A tryptophan on a helix, with lysines and arginines close by, is the landmark of this site on a winged helix family transcriptional regulator from Nocardioides. The sequence used may be just one domain of the protein.

Target: MLAVQDVRLDPGSRRVWRGETEIRLSRKEFQLLHALMVRPGDIVTRGELMADVWQTSFYTNSKTIDVHLGWLRRKLGDDPRSPTLITTHRGRGLRFEASADTVAS

The starting design was a 93-residue helical minibinder: GGYYYMEKAFKKLEEFFEEFEKFYEKAKKDNKELTIAEILELYAKENPEKMRKVFKLMYGVDPDNISPEIYDFYISDLADAYDDYQSYKRLLQ

Structure prediction before any mutation:
Amino acid sequence: MLAVQDVRLDPGSRRVWRGETEIRLSRKEFQLLHALMVRPGDIVTRGELMADVWQTSFYTNSKTIDVHLGWLRRKLGDDPRSPTLITTHRGRGLRFEASADTVAS
Amino acid sequence: GGYYYMEKAFKKLEEFFEEFEKFYEKAKKDNKELTIAEILELYAKENPEKMRKVFKLMYGVDPDNISPEIYDFYISDLADAYDDYQSYKRLLQ
């Protein structure tokens, strides 16, 4: 069981909660969230995500990560204009924030 | 920025999925064992221009100009994106 902020993720059952509410994720959304939550506070590069989640060293001008992240954010209630869970760092990658306070600064 | 770019891509992708869903539902009625990826391949045979548009939108490529291995990878990813879309629609109900 991974737990960061009010998000809990069980790798064995592929189940996710935000607070007390279970969030139903697709396979890809779960894999993306899991890859970020194993390294809270760390930037995971787009190349690492393609390798770990899409299982390819192939990297292109693709909207793949961004589309799945967009659906994931909507399901988690993480506002992309002011995210508190998953932040995008242009040219670097994505980060699951260890605490909501770090995003606000 | 990134938010505005994603909203445009989402809207166009949702439009594609709304049209595809009619085909998907009919295919599933005929054979419940078909996967989303298999149904997308059937859809591509009947609607090649729509598949070209969504491939250019999502992957920046023409599906007729890539190797079969890359094509299969993108079909699988598009199937996963449709699964995201279906899951989100169920959440809204």

All structures and gains or losses in binding described here were predicted by computer, not measured. Each candidate was made from the best design so far, called the working design, and compared with it. Changed residues are always the binder's, and the partners they touch are the target's.

## Candidate 1: Y3H, E14R, D80F

In helix 1, Y3 lay against the target's P80 and R81, and E14 touched W71 and formed a salt bridge with R74. D80, in helix 4, paired with K28. Predicted binding was sharply reduced, and no reliable pose emerged. Removing acids that faced basic residues may have been costly, though the changes were not separated.

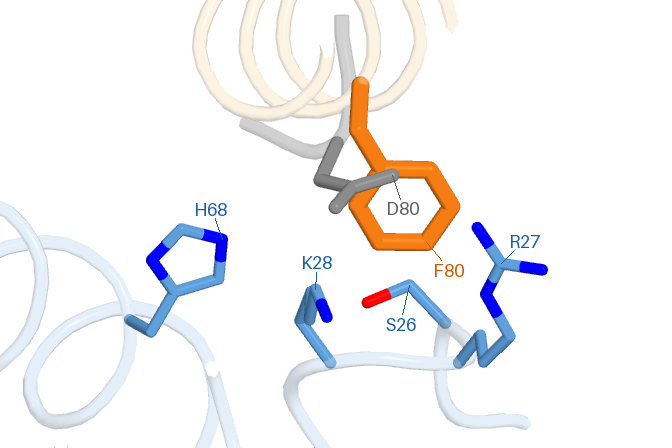
D80F near the target's S26, R27, K28 and H68, with the old side chain gray, the new one orange and target residues blue. The close-ups each come from a single predicted structure, whose polar contacts are dashed; the text counts only contacts that most of the models share.

## Candidate 2: M6F, A81L, D83E, D84S

M6, in helix 1, rested on the target's D66. In helix 4, A81 grazed V67, H68 and W71, and D83 grazed S26. D84 hydrogen-bonded to S26 and H68 and touched W71, but sat against the like-charged E29.

This candidate came out ahead in the prediction and became the working design. F6 extended to V67 and G70, L81 packed against the residues alanine had only grazed, and E83 met S26. S84 hydrogen-bonded to S26 and E29. Fuller packing and relief of charge repulsion could both have contributed.

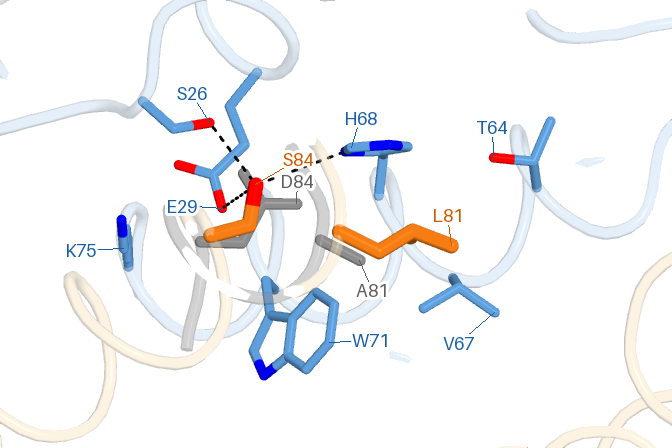
D84S and A81L among the target's S26, E29, V67, H68 and W71.

## Candidate 3: F17M, Y85F, L91N

F17 in helix 1 brushed the target's W71, while in helix 4 Y85 packed against that ring and L91 against K75. Computed binding went down. F85 kept its contact, but M17 had no stable partner and N91 only skimmed R24 and K75. Thinner packing is one possible cause.

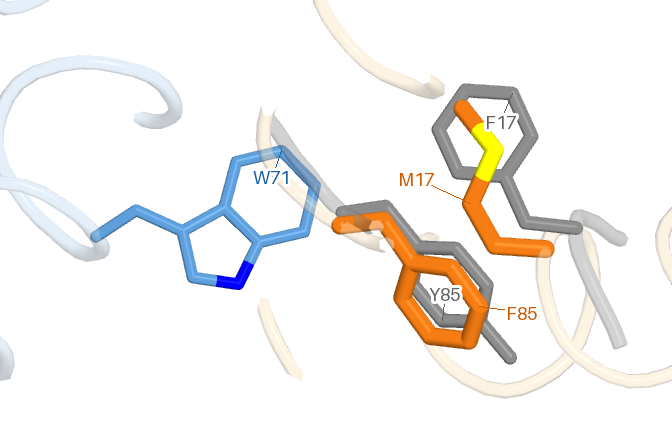
Y85F and F17M beside the target's W71.

## Candidate 4: F6K, E7Q, Y88F

F6 covered the target's D66, V67 and G70, its neighbor E7 was just within reach of R74, and Y88 in helix 4 lay on W71 and R74. The result was a poorer predicted binder. K6 retained only D66 and Q7 had no lasting contact, while F88 kept its packing and added K75. Lysine may have covered the nonpolar patch less well than a ring.

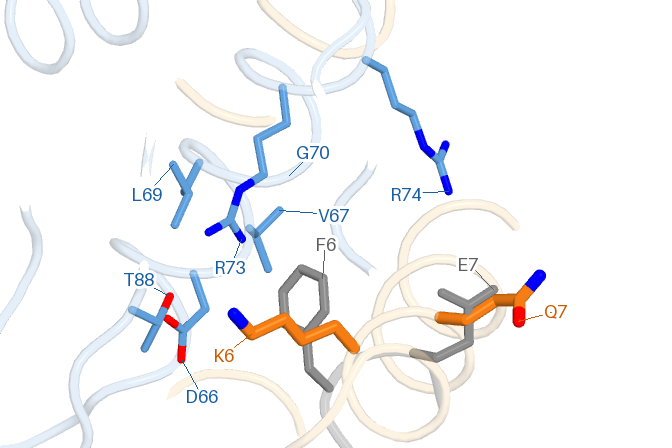
F6K and E7Q near the target's D66, V67, G70 and R74.

## Candidate 5: F10M, V54A, D72N, F73A

F10 in helix 1 touched the target's W71 and R74, and F73 in helix 4 touched W54, T56 and F58. V54 and D72 had no consistent partners. Predicted binding was essentially unchanged, so the working design stayed. M10 kept W71 and A73 lost contact, suggesting that those rings were dispensable here or that the effects offset one another.

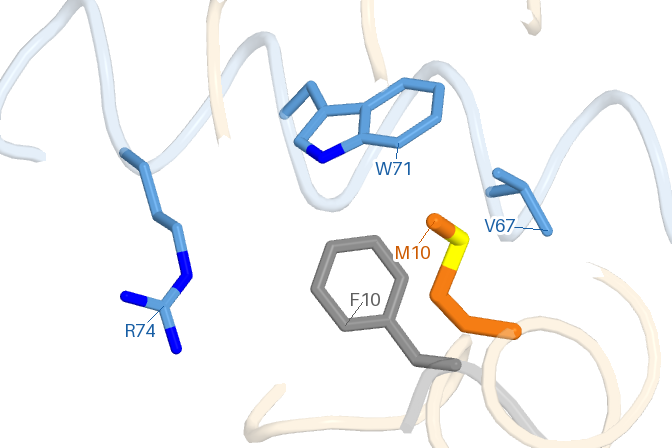
F10M with the target's V67, W71 and R74.

## Candidate 6: F10M, E41N, L91S

F10 again started on the target's W71 and R74. E41, in helix 2, made no regular contact, and L91 leaned on K75. Computed binding went up, and all three changes were carried forward. M10 reached V67 as well as W71 and R74, N41 stayed off the target, and S91 only brushed K75. Flexible methionine may have fitted well here, but it had also been in the previous, neutral candidate and cannot take sole credit.

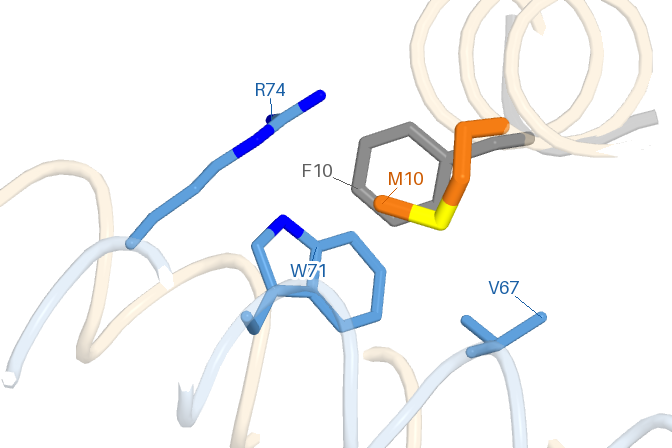
F10M alongside the target's V67, W71 and R74.

## Candidate 7: L13H, L57Y, Y85K, S87A

L13 in helix 1 packed on the target's V67, and the backbone of L57 in helix 3 hydrogen-bonded to K63. Y85 lay on W71, and S87 hydrogen-bonded to K75. The candidate came out behind in the prediction. H13 and K85 kept the same partners, Y57 touched K63 and moved its backbone bond to N61, and A87 lost the bond to K75. That loss, or polar side chains on hydrophobic surfaces, may explain the decline.

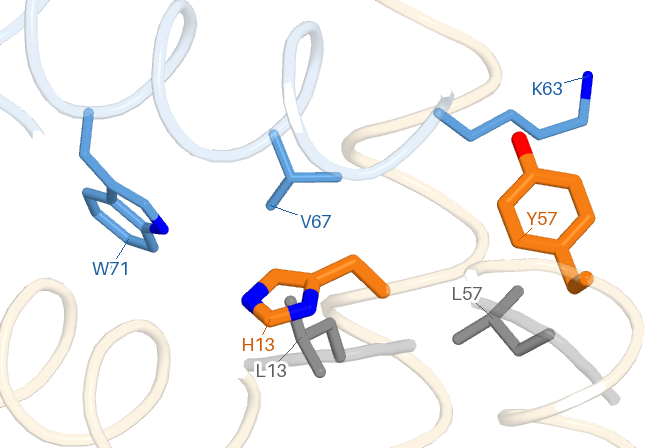
L13H and L57Y near the target's K63, V67 and W71.

## Candidate 8: Y59F, D80A, S84Y

The backbone of Y59, in helix 3, hydrogen-bonded to the target's T60 and N61. D80 formed salt bridges with R27 and K28, and S84 hydrogen-bonded to S26 and H68. Computed binding went down steeply. All of these bonds disappeared, though Y84 packed against K28, H68 and W71. Added bulk apparently did not make up for the lost polar pairings.

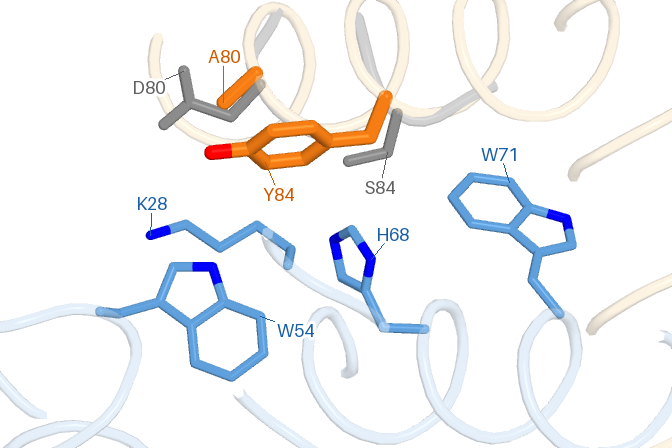
S84Y and D80A with the target's K28, W54, H68 and W71, the old binder overlaid on the new pose.

## Candidate 9: F73A

F73 rested on the target's T56. With alanine in its place, predicted binding held about level, and the change was not kept. A73 touched F58 instead, so the ring seemed to add little in this background.

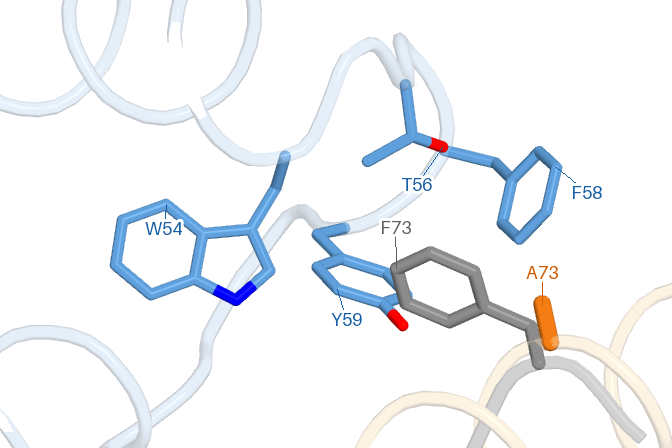
F73A near the target's W54, T56 and F58.

## Candidate 10: M10H, L81K, E83R, Y85I

M10 contacted the target's V67, W71 and R74, L81 contacted V67 and H68, and Y85 lay on W71. E83 formed a salt bridge with R27 in this model. The candidate was a far poorer predicted binder, with no dependable pose. Putting polar or charged groups into the hydrophobic center and an arginine opposite R27 were both plausible causes.

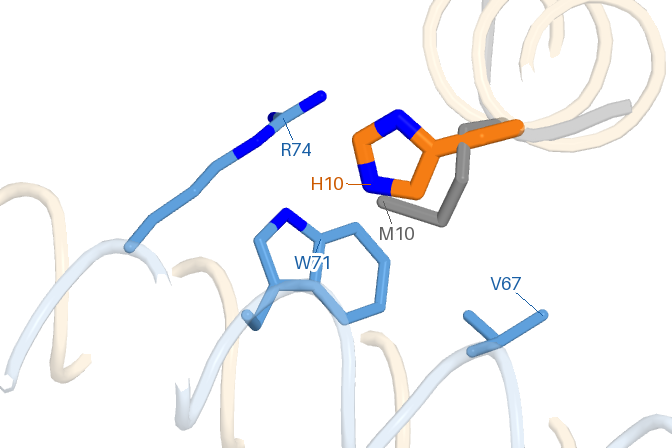
M10H near the target's V67, W71 and R74, with the variant overlaid on the earlier design's pose.

## Candidate 11: Y74K

Y74, in helix 4, hydrogen-bonded to the target's T60. Predicted binding was improved, and the lysine joined the working design. K74 scarcely reached T60, so the contacts offered no explanation for the gain.

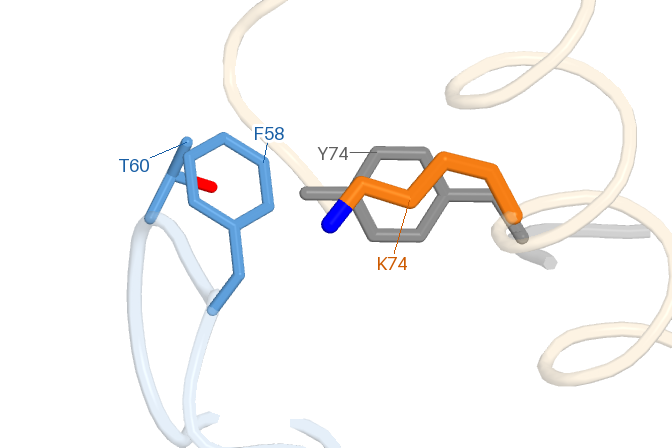
Y74K beside the target's F58 and T60.

## Candidate 12: Y3F, D80S, Y88F

Y3 lay on the target's P80 and R81, D80 paired with R27 and touched K28, and Y88 covered W71, R74 and K75. This set came out far behind in the prediction. F88 kept its partners, but F3 only grazed P80 and S80 lost the salt bridge. Every replacement of D80 had come with a large drop, which hinted that its charge mattered, although it was never changed alone.

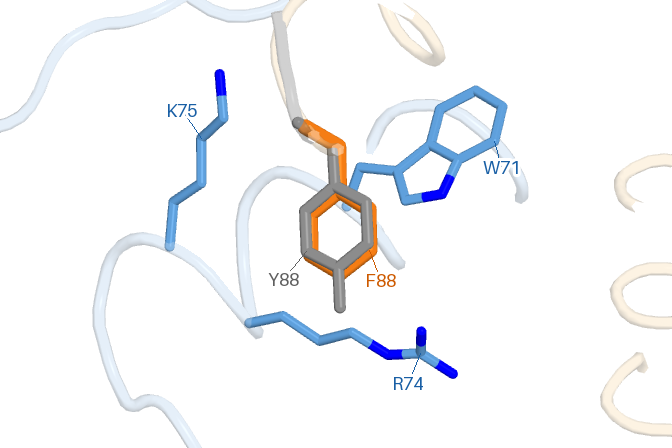
Y88F against the target's W71, R74 and K75.

## Candidate 13: D30E

D30, in helix 1, had no steady partner on the target. Computed binding stayed about the same, and aspartate was retained. E30 made no contact either, as expected for a conservative swap away from the interface.

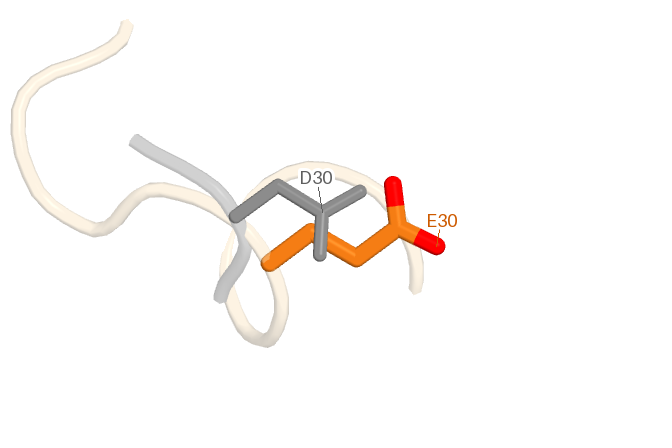
D30E, with no target residue near enough to be drawn.

## Candidate 14: E14L, S84N, S87D

E14 hydrogen-bonded to the target's W71 and paired with R74. S84 hydrogen-bonded to S26 and H68, and S87 to K75. Predicted binding was greatly reduced. The binder shifted on the target and these bonds were lost, with N84 left on W71, L14 skimming that ring and D87 skimming R24. Losing polar anchors on both helices may have let the pose slip.

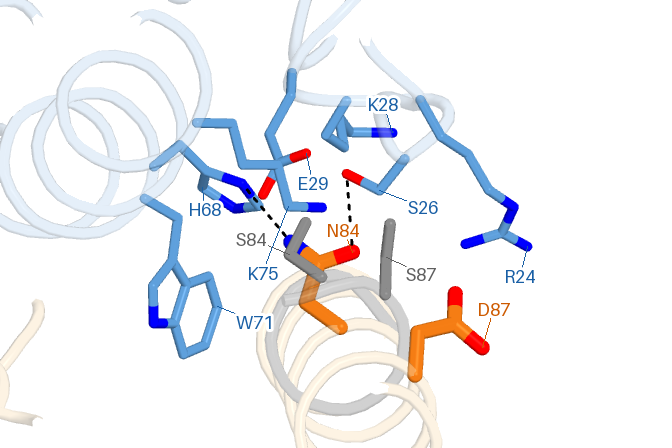
S84N and S87D among the target's R24, S26, H68, W71 and K75.

## Candidate 15: F73A

F73 still touched the target's T56, but now had K74 as its neighbor in the binder. This time the alanine variant came out behind in the prediction. A73 had no stable contact. The ring may have mattered more once the adjacent tyrosine was gone, since that was the only sequence difference from candidate 9.

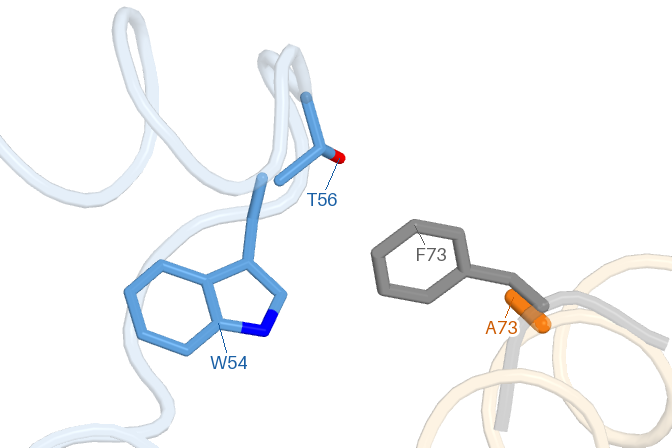
F73A near the target's W54 and T56.

## Candidate 16: E14L

E14 held its hydrogen bond to the target's W71 and its salt bridge to R74. Leucine here, on its own, made a much poorer predicted binder. L14 could form neither bond and barely reached W71, and the binder's F17 also lost that ring. The glutamate's polar pairing therefore looked important, and its loss could account for much of the drop in candidate 14.

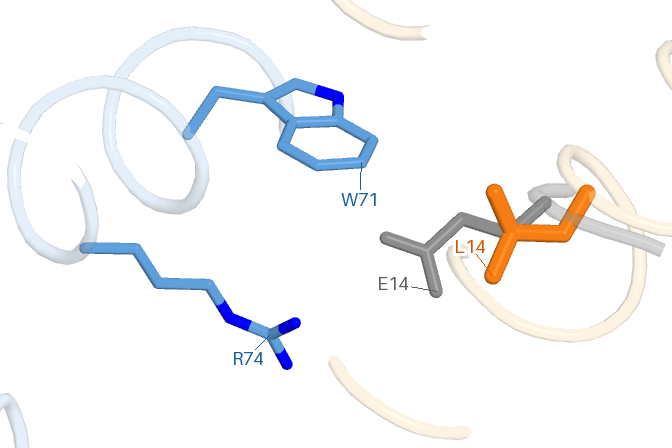
E14L with the target's W71 and R74.

## Candidate 17: F17D

F17 packed against the target's W71 in the working design. Computed binding went down markedly. D17 made no lasting contact, and the binder's E14 lost its hydrogen bond to W71. A short, charged side chain probably could not cover the tryptophan or support the neighboring contacts as phenylalanine had.

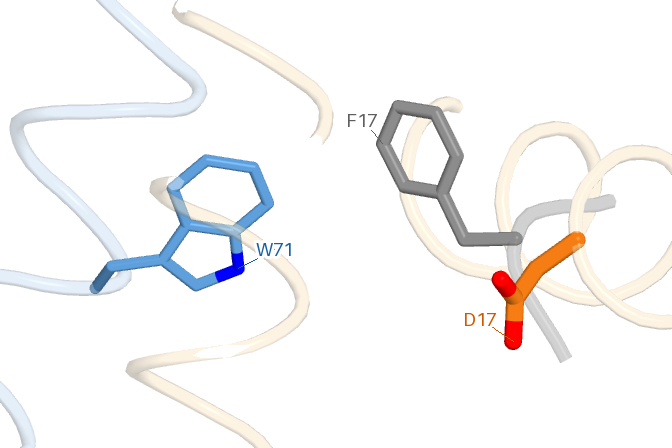
F17D beside the target's W71.

## Candidate 18: A9F

A9, in helix 1, had no consistent contact in the working design. With phenylalanine, the candidate was a better predicted binder, and the change was kept. F9 packed against the target's K63 and V67, probably filling space beside the valine and the lysine's hydrocarbon stem that alanine left open.

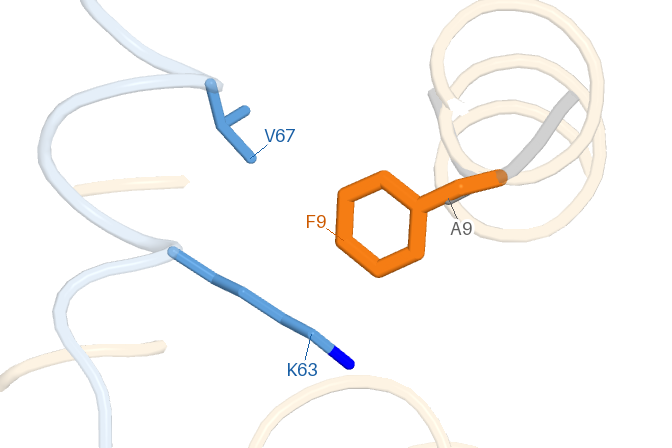
A9F with the target's K63 and V67.

## Candidate 19: E83Q

E83 sat at the fringe of the target's S26 and R27. Predicted binding was reduced, so glutamate stayed. Q83 skimmed the same residues, and the contacts did not explain the loss. Weaker attraction to the nearby arginine was a possibility.

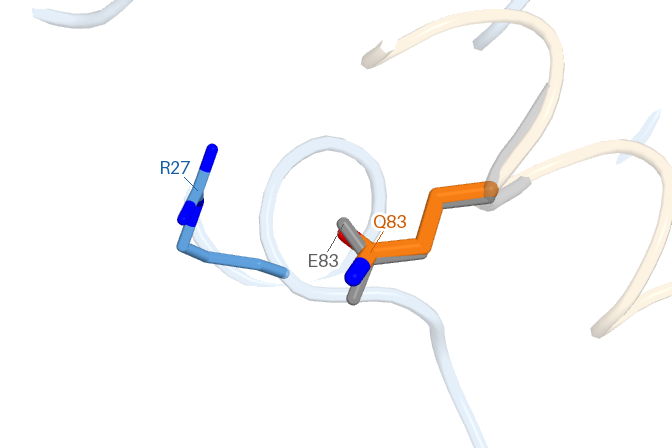
E83Q near the target's R27.

## The final design and what the target favors

The best design was candidate 18, which carried M6F, A9F, F10M, E41N, Y74K, A81L, D83E, D84S and L91S. It came out far ahead of the start in the prediction, with a confidently modelled interface.

Final sequence: GGYYYFEKFMKKLEEFFEEFEKFYEKAKKDNKELTIAEILNLYAKENPEKMRKVFKLMYGVDPDNISPEIYDFKISDLADLYESYQSYKRSLQ

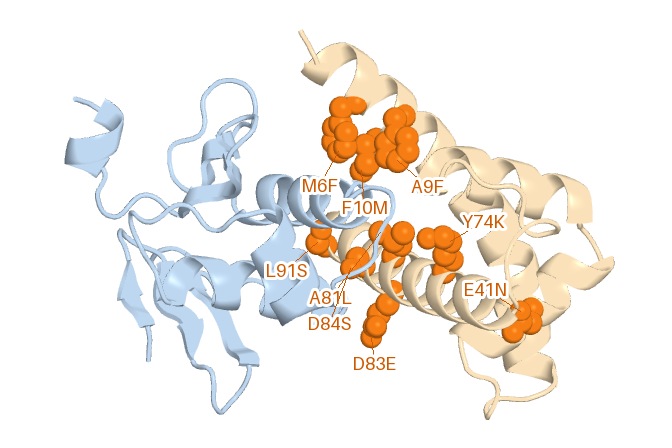
The final complex, with the target pale blue, the binder pale orange and side chains that differ from the start as orange spheres.

The predictions favored hydrophobic coverage of the target's V67 and W71 from binder helices 1 and 4. The binder's F9, M10, L13 and L81 surrounded the valine, while M10, F17, Y85 and Y88 met the tryptophan. Single changes supported aromatic rings at binder positions 9 and 17, and at 73 once position 74 was lysine rather than tyrosine.

Around that center, the predictions favored acids facing the target's basic residues: E14 opposite R74 and E83 near R27, each tested alone, and D80 near R27 and K28, tested only in groups. Small hydroxyl side chains appeared to suit binder positions 84 and 87, bonding to the target's S26, H68 and K75. The binder's D77 bonded to W54 and T64, and its helix 3 backbone to N61 and K63, though D77 was never varied.

The predictions argued against removing the acids at 14, 80 and 83, or putting charged side chains on the V67 and W71 patch. More tentatively, they also disfavored an acid or a larger residue at binder position 84, next to the target's E29.